Engineer: The target is the thiamine biosynthesis protein ThiS from Actinomycetota: MPVVRLHGPLRKLAGGGEHRLDGATVVDLLGALERARPAVAGWILDERGHVRRHLNVFVAGDYAEEDTPVADGDRVDVLQSISGGD

The starting binder is a nanobody: QVQLQESGGGLVQAGGSLRLTCALSERISSDSLVGWFRQPPGKEREFVASLLWGDGTPHYTDSVKGRFTISRDNAENTLYLQMNSLKTEDTAVYYCAAIVYVDPSRRSRNVYWGQGTQVTVSS

A model of the two together, with the target as the first chain:
Amino acid sequence: MPVVRLHGPLRKLAGGGEHRLDGATVVDLLGALERARPAVAGWILDERGHVRRHLNVFVAGDYAEEDTPVADGDRVDVLQSISGGD
Amino acid sequence: QVQLQESGGGLVQAGGSLRLTCALSERISSDSLVGWFRQPPGKEREFVASLLWGDGTPHYTDSVKGRFTISRDNAENTLYLQMNSLKTEDTAVYYCAAIVYVDPSRRSRNVYWGQGTQVTVSS
């Protein structure tokens, strides 16, 4: 199983920093996270099912896009950067 | 293009301290995310700490919380990682990274990595 690691406000909202979930790609895995943790639903994926733009995802320590494949045992780190209306 | 240059790694006894430095070759926007990753021997590279460049808000992985402090010096264009109470489990190559948004309307971003600096913690 991949493991999703949350490090900012999402960590608190999801009730923990580590989540073992199944998913073939980043977006599938994060969709599974939202279903498993309803409190974060809508905070990770937008209403069209895409990973929200202020989230930065790393798979096995490498920057990843939402369609990046995720292998069994991969560490998936989700980092936040907040972009205001600057 | 942002170039990142790490320094400050070395050999240290458990319980000791090191300060890592990452020099950025040019200024980055306030909404850029910067941070440190590490790759322990034979393991995947993992997140250690990050901060938002504009306000310095930090986040840490659980295993380093309370022992490591990430900070930056805007005038020197430099990111730091102060590592205290070091453990043998902290042995790794440490990389700094910068995530710089290129086009806010499309949220395109460039990710830059340093070459890494070795930290070895002996018992």
């Amino acid at each position: 199983m991949p493991v999703v690691r949350l490090h900012g406000p999402l960590r608190k909202l999801a009730g923990g920093g580590e989540h073992r979930l199944d998913g073939a790609t980043v977006v599938d895995l994060l969709g599974a996270l939202e279903r498993a943790r309803p409190a974060v639903a809508g905070w990770i994926l937008d209403e069209r099912g895409h990973v929200r733009r202020h989230l930065n995802v790393f798979v096995a320590g490498d920057y990843a896009e939402e369609d990046t494949p995720v292998a069994d045992g991969d560490r998936v780190d989700v980092l936040q950067s907040i972009s205001g209306g600057d | 293009q942002v170039q990142l240059q790490e320094s400050g790694g070395g050999l240290v006894q458990a319980g000791g301290s090191l300060r890592l430095t990452c020099a950025l070759s040019e200024r980055i926007s306030s909404d850029s995310l910067v941070g440190w990753f590490r790759q322990p021997p034979g393991k995947e590279r993992e997140f250690v700490a990050s901060l938002l460049w504009g306000d310095g808000t930090p986040h840490y992985t659980d295993s380093v919380k309370g022992r490591f402090t990430i900070s930056r010096d805007n005038a020197e264009n430099t990111l730091y990682l102060q590592m205290n109470s070091l453990k043998t489990e902290d042995t790794a190559v440490y990389y700094c990274a910068a995530i710089v948004y290129v086009d806010p309307s499309r949220r395109s971003r460039n990710v830059y990595w340093g070459q890494g600096t070795q930290v070895t913690v002996s018992s």

Where does it sit?

Analyst: The structures are computed, and each effect reflects a model's rating of the interface, not a measurement. Numbering is sequential along each chain, and residues are the binder's unless I call them the target's.

The site centres on the target's strands. Framework residues Phe37 and Trp113 rest on target Phe58, while Phe47 covers target His7, Asp77 and Leu79. CDR1 and CDR2 meet target Ser81, and CDR3 reaches target Arg53, Asn56 and Tyr63.

Engineer: What does L33I/Y101D do?

Analyst: Leu33 in CDR1 lies against target Leu79, Gln80 and Ser81, and Tyr101 in CDR3 hydrogen-bonds to that serine. The mutant scores below the starting design. Ile33 keeps only target Ser81, Asp101 has no stable partner, and Leu52 loses the serine. Branching nearer the backbone may fit poorly at 33, though either edit could be responsible.

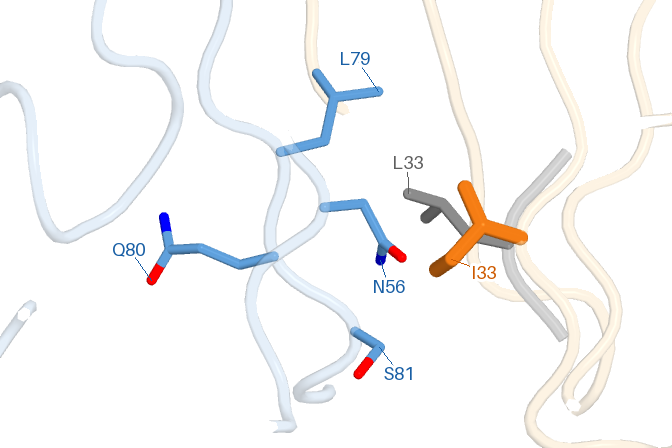
L33I beside target Asn56, Leu79, Gln80 and Ser81, with the old side chain gray, the new one orange and target residues blue. Throughout, dashed lines are the polar contacts of just the one model drawn; the text goes by what most predictions agree on, which may be fewer bonds.

Engineer: And D31H/R109N?

Analyst: Asp31 in CDR1 grazes target Ser81. Arg109 in CDR3 hydrogen-bonds to target Asn56 and Tyr63 and to the backbone of target Arg53 and Leu55. Predicted affinity falls steeply, and the complex cannot be placed reliably. Short, neutral asparagine probably cannot span arginine's network, although His31 may contribute.

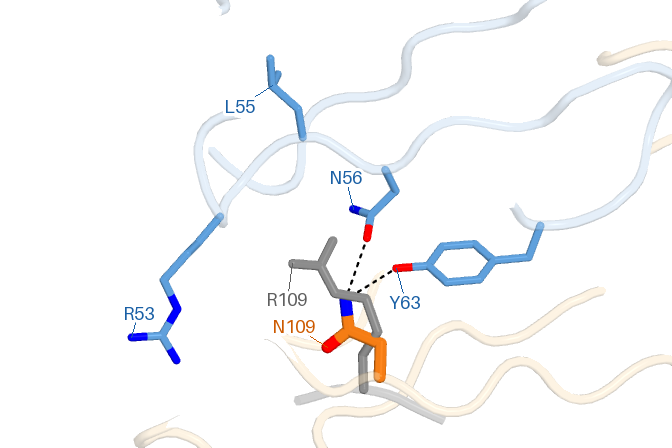
R109N with target Arg53, Leu55, Asn56 and Tyr63.

Engineer: What about Y101I/R109K?

Analyst: These replace the tyrosine bonded to target Ser81 and that same arginine. The predicted effect is positive, making this the best design so far. Ile101 has no lasting contact. Lys109 keeps the bonds to target Arg53, Leu55 and Asn56, but not Tyr63. A long, positive side chain plausibly suits the backbone carbonyls there, though the gain cannot be assigned to one edit.

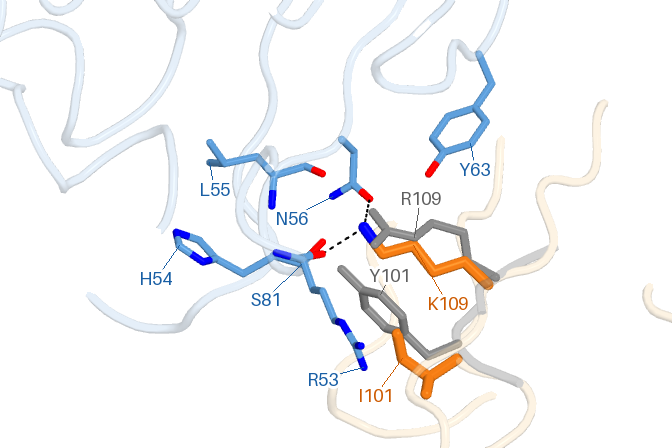
Y101I/R109K with target Arg53, His54, Leu55, Asn56, Tyr63 and Ser81.

Engineer: On that design, what does I101P/R106S do?

Analyst: Neither CDR3 residue holds a steady contact beforehand. The mutant ranks higher, and both edits carry forward. Pro101 stays off the target and Ser106 only brushes target Arg53, but other contacts shift. Pro104 gains a backbone hydrogen bond with target Arg53, Arg107 bonds to the backbone of target Val51, and Leu33 takes over from Ile99 against target Asn56. Lys109 loses its bond to target Leu55.

Arg107 also no longer crowds the like charge of target Arg53. A stiffer, less positive loop may settle more easily around that arginine.

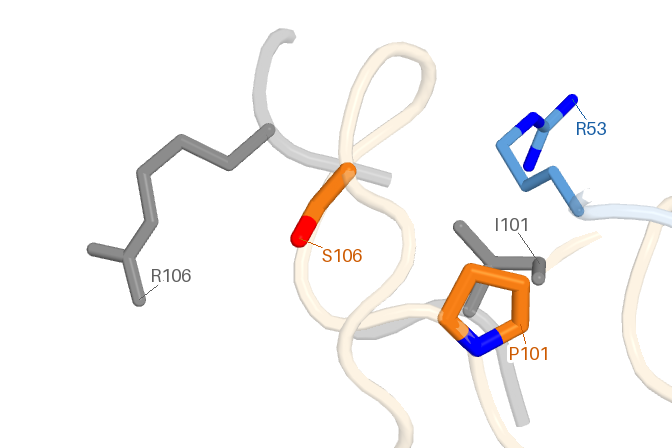
I101P/R106S with target Arg53.

Engineer: How does S50L/S106Y fare?

Analyst: Ser50 in CDR2 has no regular partner, and Ser106 skims target Arg53. This scores far below the best design so far. Leu50 meets target Leu79 and Tyr106 leans on target Arg53, but Leu33, Phe47 and Leu52 lose target Leu79, Asp77 and Ser81, respectively. The added bulk seems to displace existing packing.

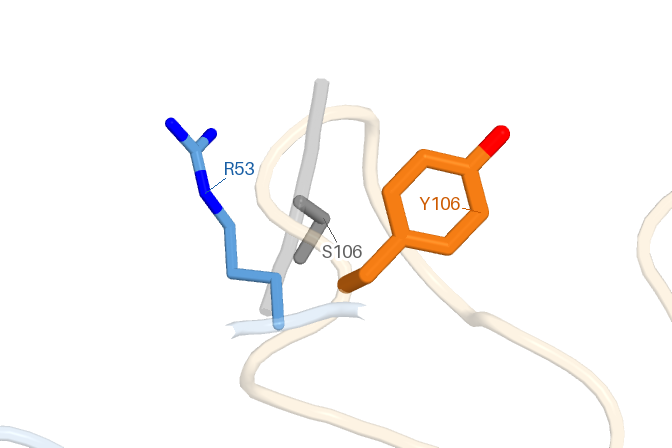
S106Y with target Arg53.

Engineer: And P104A/S106E?

Analyst: Both CDR3 positions adjoin target Arg53, Pro104 through its backbone bond and Ser106 only lightly. The pair is predicted to diminish binding. Ala104 keeps the bond, and Glu106 forms no salt bridge despite its charge. The contacts do not explain the drop, though losing proline's rigidity might.

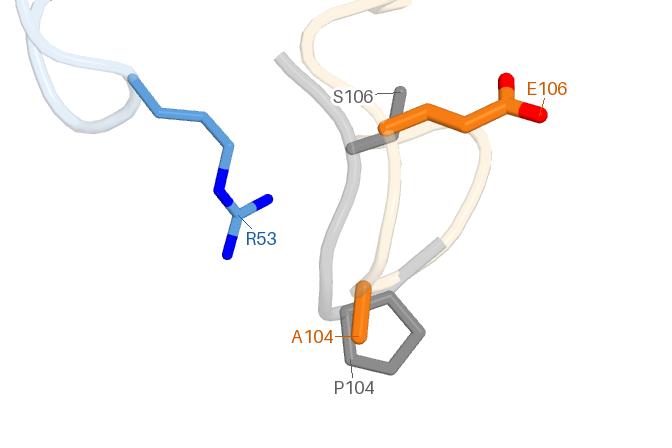
P104A/S106E with target Arg53.

Engineer: What happens with S50Q/L52H?

Analyst: In CDR2, Ser50 is unengaged, while Leu52 rests on target Ser81 and Ile82. The predicted effect is strongly negative. Gln50 bonds to the backbone of target Gln80, and His52 sits against target Ser83. Leu33, Phe47 and His59 each lose packing, so these larger polar residues may gain a hydrogen bond at the expense of overall fit.

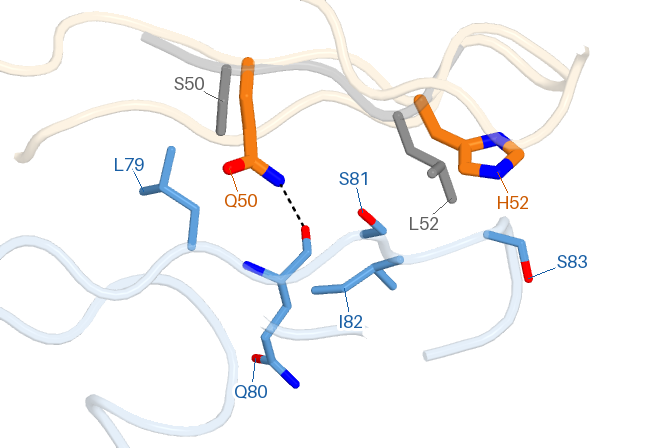
S50Q/L52H with target Leu79, Gln80, Ser81, Ile82 and Ser83.

Engineer: What about L33I/I99L?

Analyst: Leu33 touches target Asn56 and Leu79, and Ile99 in CDR3 touches target Phe58. The mutant ranks much lower, with no dependable pose from which to read contacts. Both edits preserve size and hydrophobicity, which suggests that this patch is sensitive to where a side chain branches.

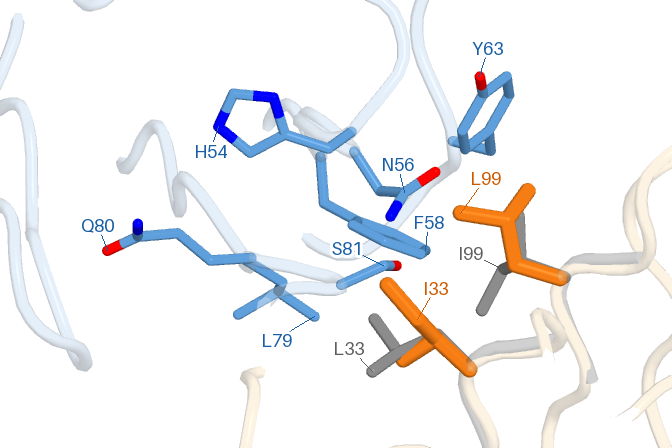
L33I/I99L laid onto the earlier design's pose, with target residues including Asn56, Phe58, Tyr63 and Leu79.

Engineer: And P104E/R107I?

Analyst: Pro104 has its backbone bond to target Arg53. Arg107 forms a salt bridge with target Asp46, lies along target His50 and Arg53, and bonds to the backbone of target Val51. Predicted affinity falls. Glu104 retains its bond, but Ile107 keeps only the packing against target Arg53. Losing arginine's polar interactions is a likely cost.

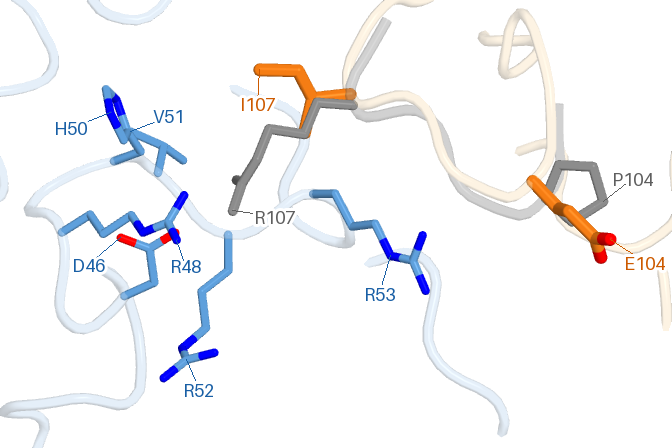
P104E/R107I with target residues including Asp46, His50, Val51 and Arg53.

Engineer: How about I99L/V111I?

Analyst: These CDR3 residues face aromatic rings, Ile99 on target Phe58 and Val111 on target Tyr63. The edits are predicted to diminish binding greatly, and the binder's placement becomes uncertain. There may be little room for reshaped side chains against those rings.

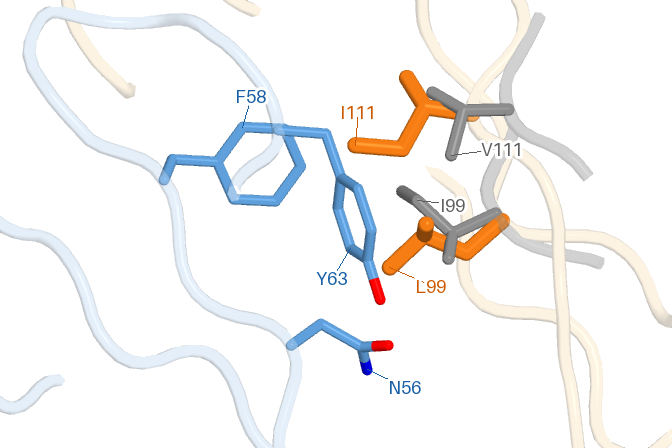
I99L/V111I laid onto the earlier design's pose, with target Asn56, Phe58 and Tyr63.

Engineer: What does S30T/S106N do?

Analyst: Ser30 in CDR1 makes no consistent contact, and Ser106 just reaches target Arg53. The mutant ranks lower. Neither new residue engages the target, and Leu33 loses target Asn56. Any cause is probably indirect.

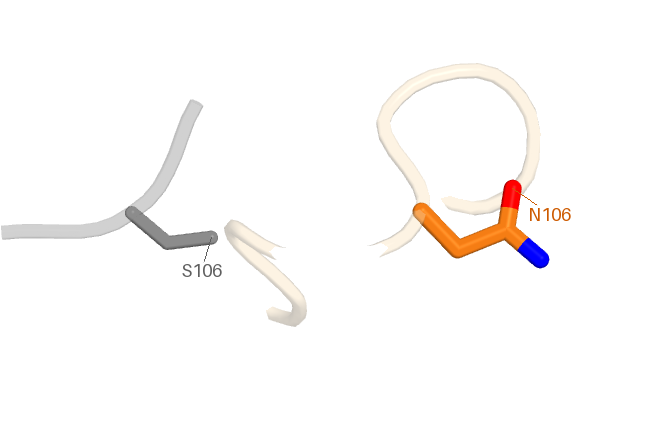
S106N with the old binder laid onto the new pose, and no target residue near enough to draw.

Engineer: And S30N/V111R?

Analyst: Ser30 is free of the target, while Val111 sits against target Tyr63. Predicted affinity falls sharply. Asn30 finds no partner, and Arg111 still meets the ring. Ile99 gains contacts, but Phe47 loses target Asp77 and His59 loses target Gly8. A long, charged residue at 111 may shift the binder across the site.

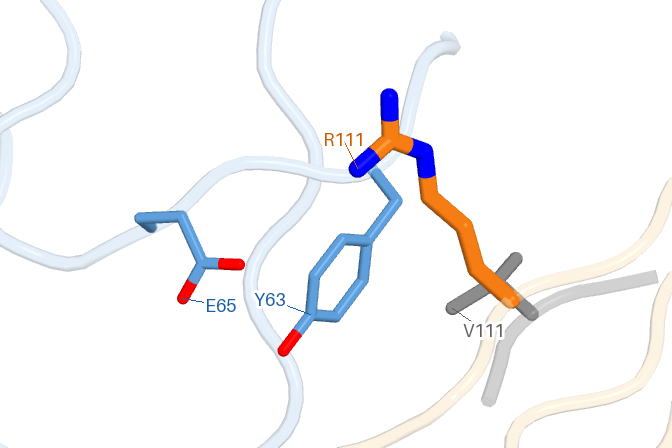
V111R with target Tyr63 and Glu65.

Engineer: What about S50A/P104M?

Analyst: Ser50 lacks a stable contact, and Pro104 bonds through its backbone to target Arg53. The predicted effect is negative. Ala50 grazes target Leu79 and Met104 keeps the bond, while Ile99 gains target Tyr63 and His59 loses target Gly8. Since the bond survives, proline's value may lie in shaping the loop.

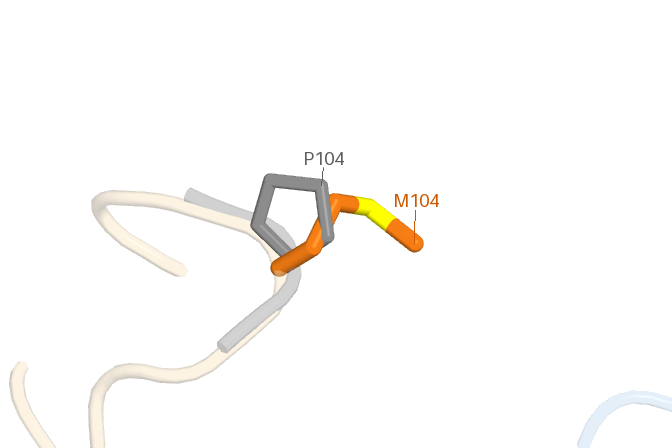
P104M, with no target residue close enough to show.

Engineer: How does D55S/T57P compare?

Analyst: In CDR2, Asp55 hydrogen-bonds to the backbone of target Gly84, and Thr57 brushes target Ser83. It scores below the best design so far. Ser55 only skims target Ser83, and Pro57 has no lasting contact. The missing bond to the target's tail could account for this, as could proline's constraint on the loop.

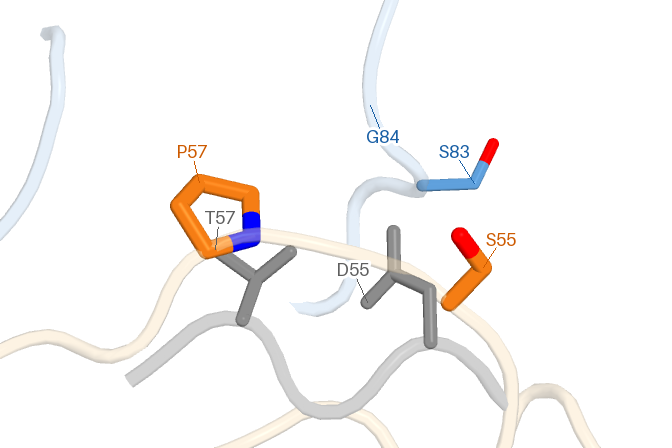
D55S/T57P with target Ser83 and Gly84.

Engineer: And I99L/P104S?

Analyst: Ile99 contacts target Phe58, and Pro104 bonds to target Arg53. This mutant ranks far lower. Yet Leu99 touches target Asn56, Phe58 and Tyr63, and Ser104 keeps the bond, so lost contacts are no explanation. Each mutant containing Leu99 drops steeply, which points to its shape, though it never appears alone.

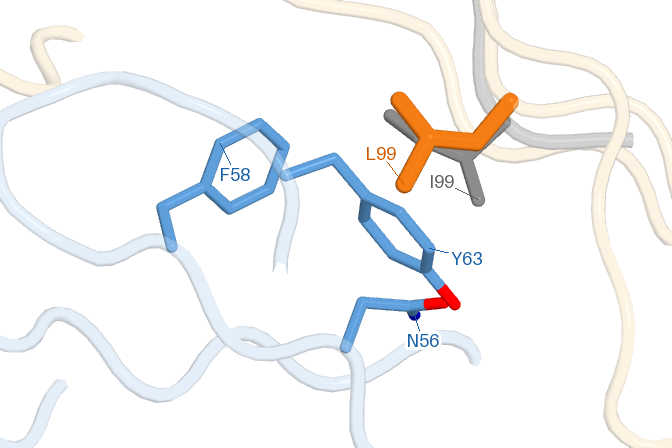
I99L with target Asn56, Phe58 and Tyr63.

Engineer: What happens with S30A/S106Y?

Analyst: Ser30 has no partner, and Ser106 lightly touches target Arg53. Predicted affinity falls. Ala30 remains unengaged and Tyr106 lies against that arginine, but the bonds from Pro104 to target Arg53 and from Arg107 to target Val51 disappear. The ring may push the loop out of position.

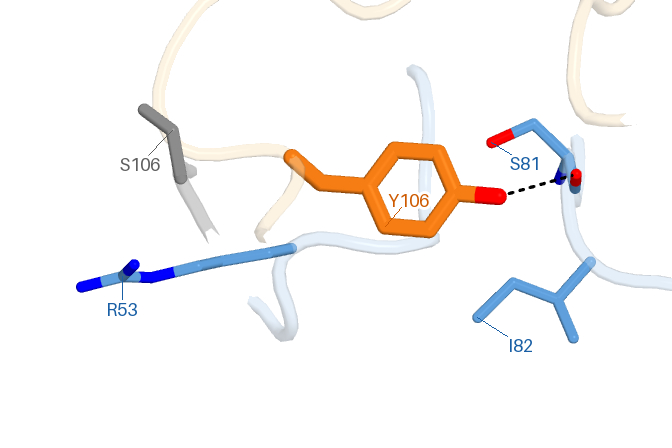
S106Y with target Arg53, Ser81 and Ile82.

Engineer: What about D31N/S105T?

Analyst: Asp31 grazes target Arg53 and Ser81, and Ser105 in CDR3 grazes the same arginine. Predicted affinity is essentially unchanged, and the edits are not kept. Asn31 still brushes target Ser81, and Thr105 target Arg53. These marginal contacts appear to tolerate conservative changes.

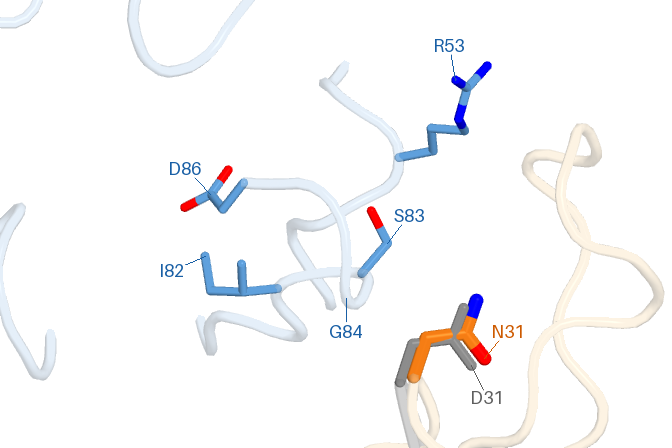
D31N with target Arg53, Ile82, Ser83, Gly84 and Asp86.

Engineer: And D55E/S106G?

Analyst: Asp55 holds the backbone of target Gly84, and Ser106 borders target Arg53. The predicted effect is markedly negative. Glu55 merely skims target Ser83 and Gly84. Gly106 stays near the arginine, but Pro104 and Arg107 lose their bonds to target Arg53 and Val51. Glutamate may be too long for aspartate's bond, and glycine may loosen CDR3.

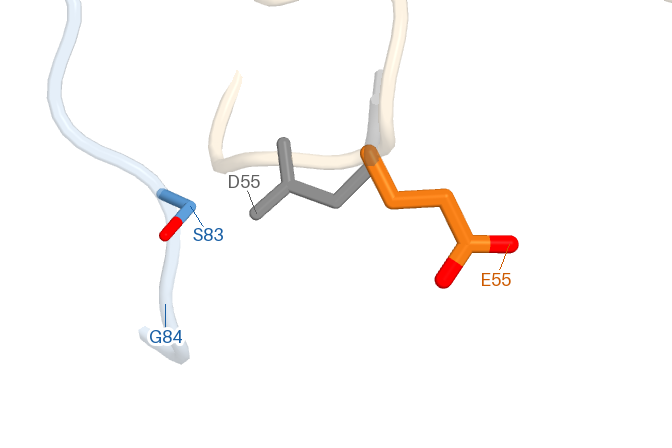
D55E with target Ser83 and Gly84.

Engineer: What does L52T/I99V do?

Analyst: Leu52 lies on target Ser81 and Ile82, and Ile99 on target Phe58. The pair is predicted to boost binding, and both edits are kept. Thr52 preserves the packing and adds a hydrogen bond to the backbone of target Ile82, while Val99 meets target Phe58 and Tyr63. Asp31 gains a backbone bond with target Ser81 and Leu33 reaches target Phe58, though His59 loses target Gly8.

Threonine offers a hydroxyl, and valine keeps isoleucine's branching with less bulk. Together they may let the surfaces sit closer.

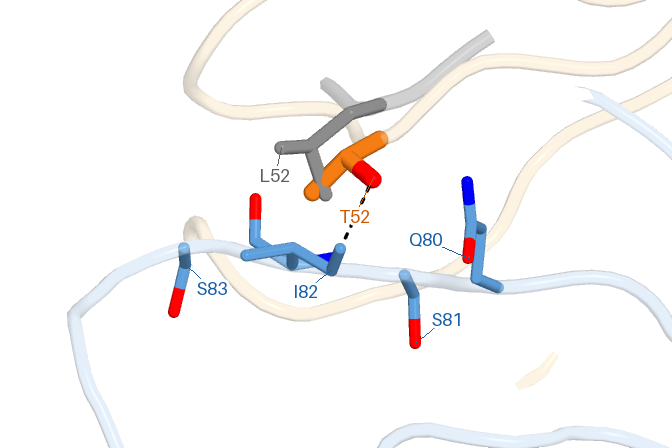
L52T with target Gln80, Ser81, Ile82 and Ser83.

Engineer: Which design is best overall?

Analyst: That one, which ranks far higher than the start and has a confidently predicted interface. It carries L52T/I99V/Y101P/R106S/R109K: QVQLQESGGGLVQAGGSLRLTCALSERISSDSLVGWFRQPPGKEREFVASLTWGDGTPHYTDSVKGRFTISRDNAENTLYLQMNSLKTEDTAVYYCAAVVPVDPSSRSKNVYWGQGTQVTVSS

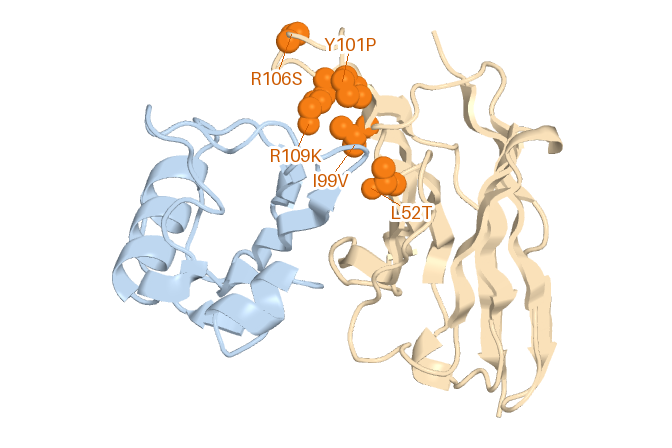
The final complex, with the target pale blue, the binder pale orange and side chains that differ from the start as orange spheres.

Engineer: What does this target want from a binder?

Analyst: The edits come in pairs, so individual preferences are inferences. The predictions favor a close-fitting hydrophobic centre, with Leu33, Phe37, Phe47, Val99, Val111 and Trp113 covering target Phe58, Tyr63 and Leu79. Around it, the unedited Arg45, Glu46 and Asp62 form salt bridges with target Asp62, Arg75 and Arg11, respectively.

They also favor side chains that hydrogen-bond to the target's backbone: a small hydroxyl at 52, aspartate at 55, and long, positive residues at 107 and 109. Near target Arg53, prolines at 101 and 104 and serine at 106 appear to position CDR3 for bonding through its own backbone.

They disfavor leucine at 99, isoleucine at 33, extra bulk at 50 or 111, glycine or larger replacements for Ser106, and shorter, neutral residues at 107 or 109. In these models, a new contact is worth little when it disturbs the surrounding fit.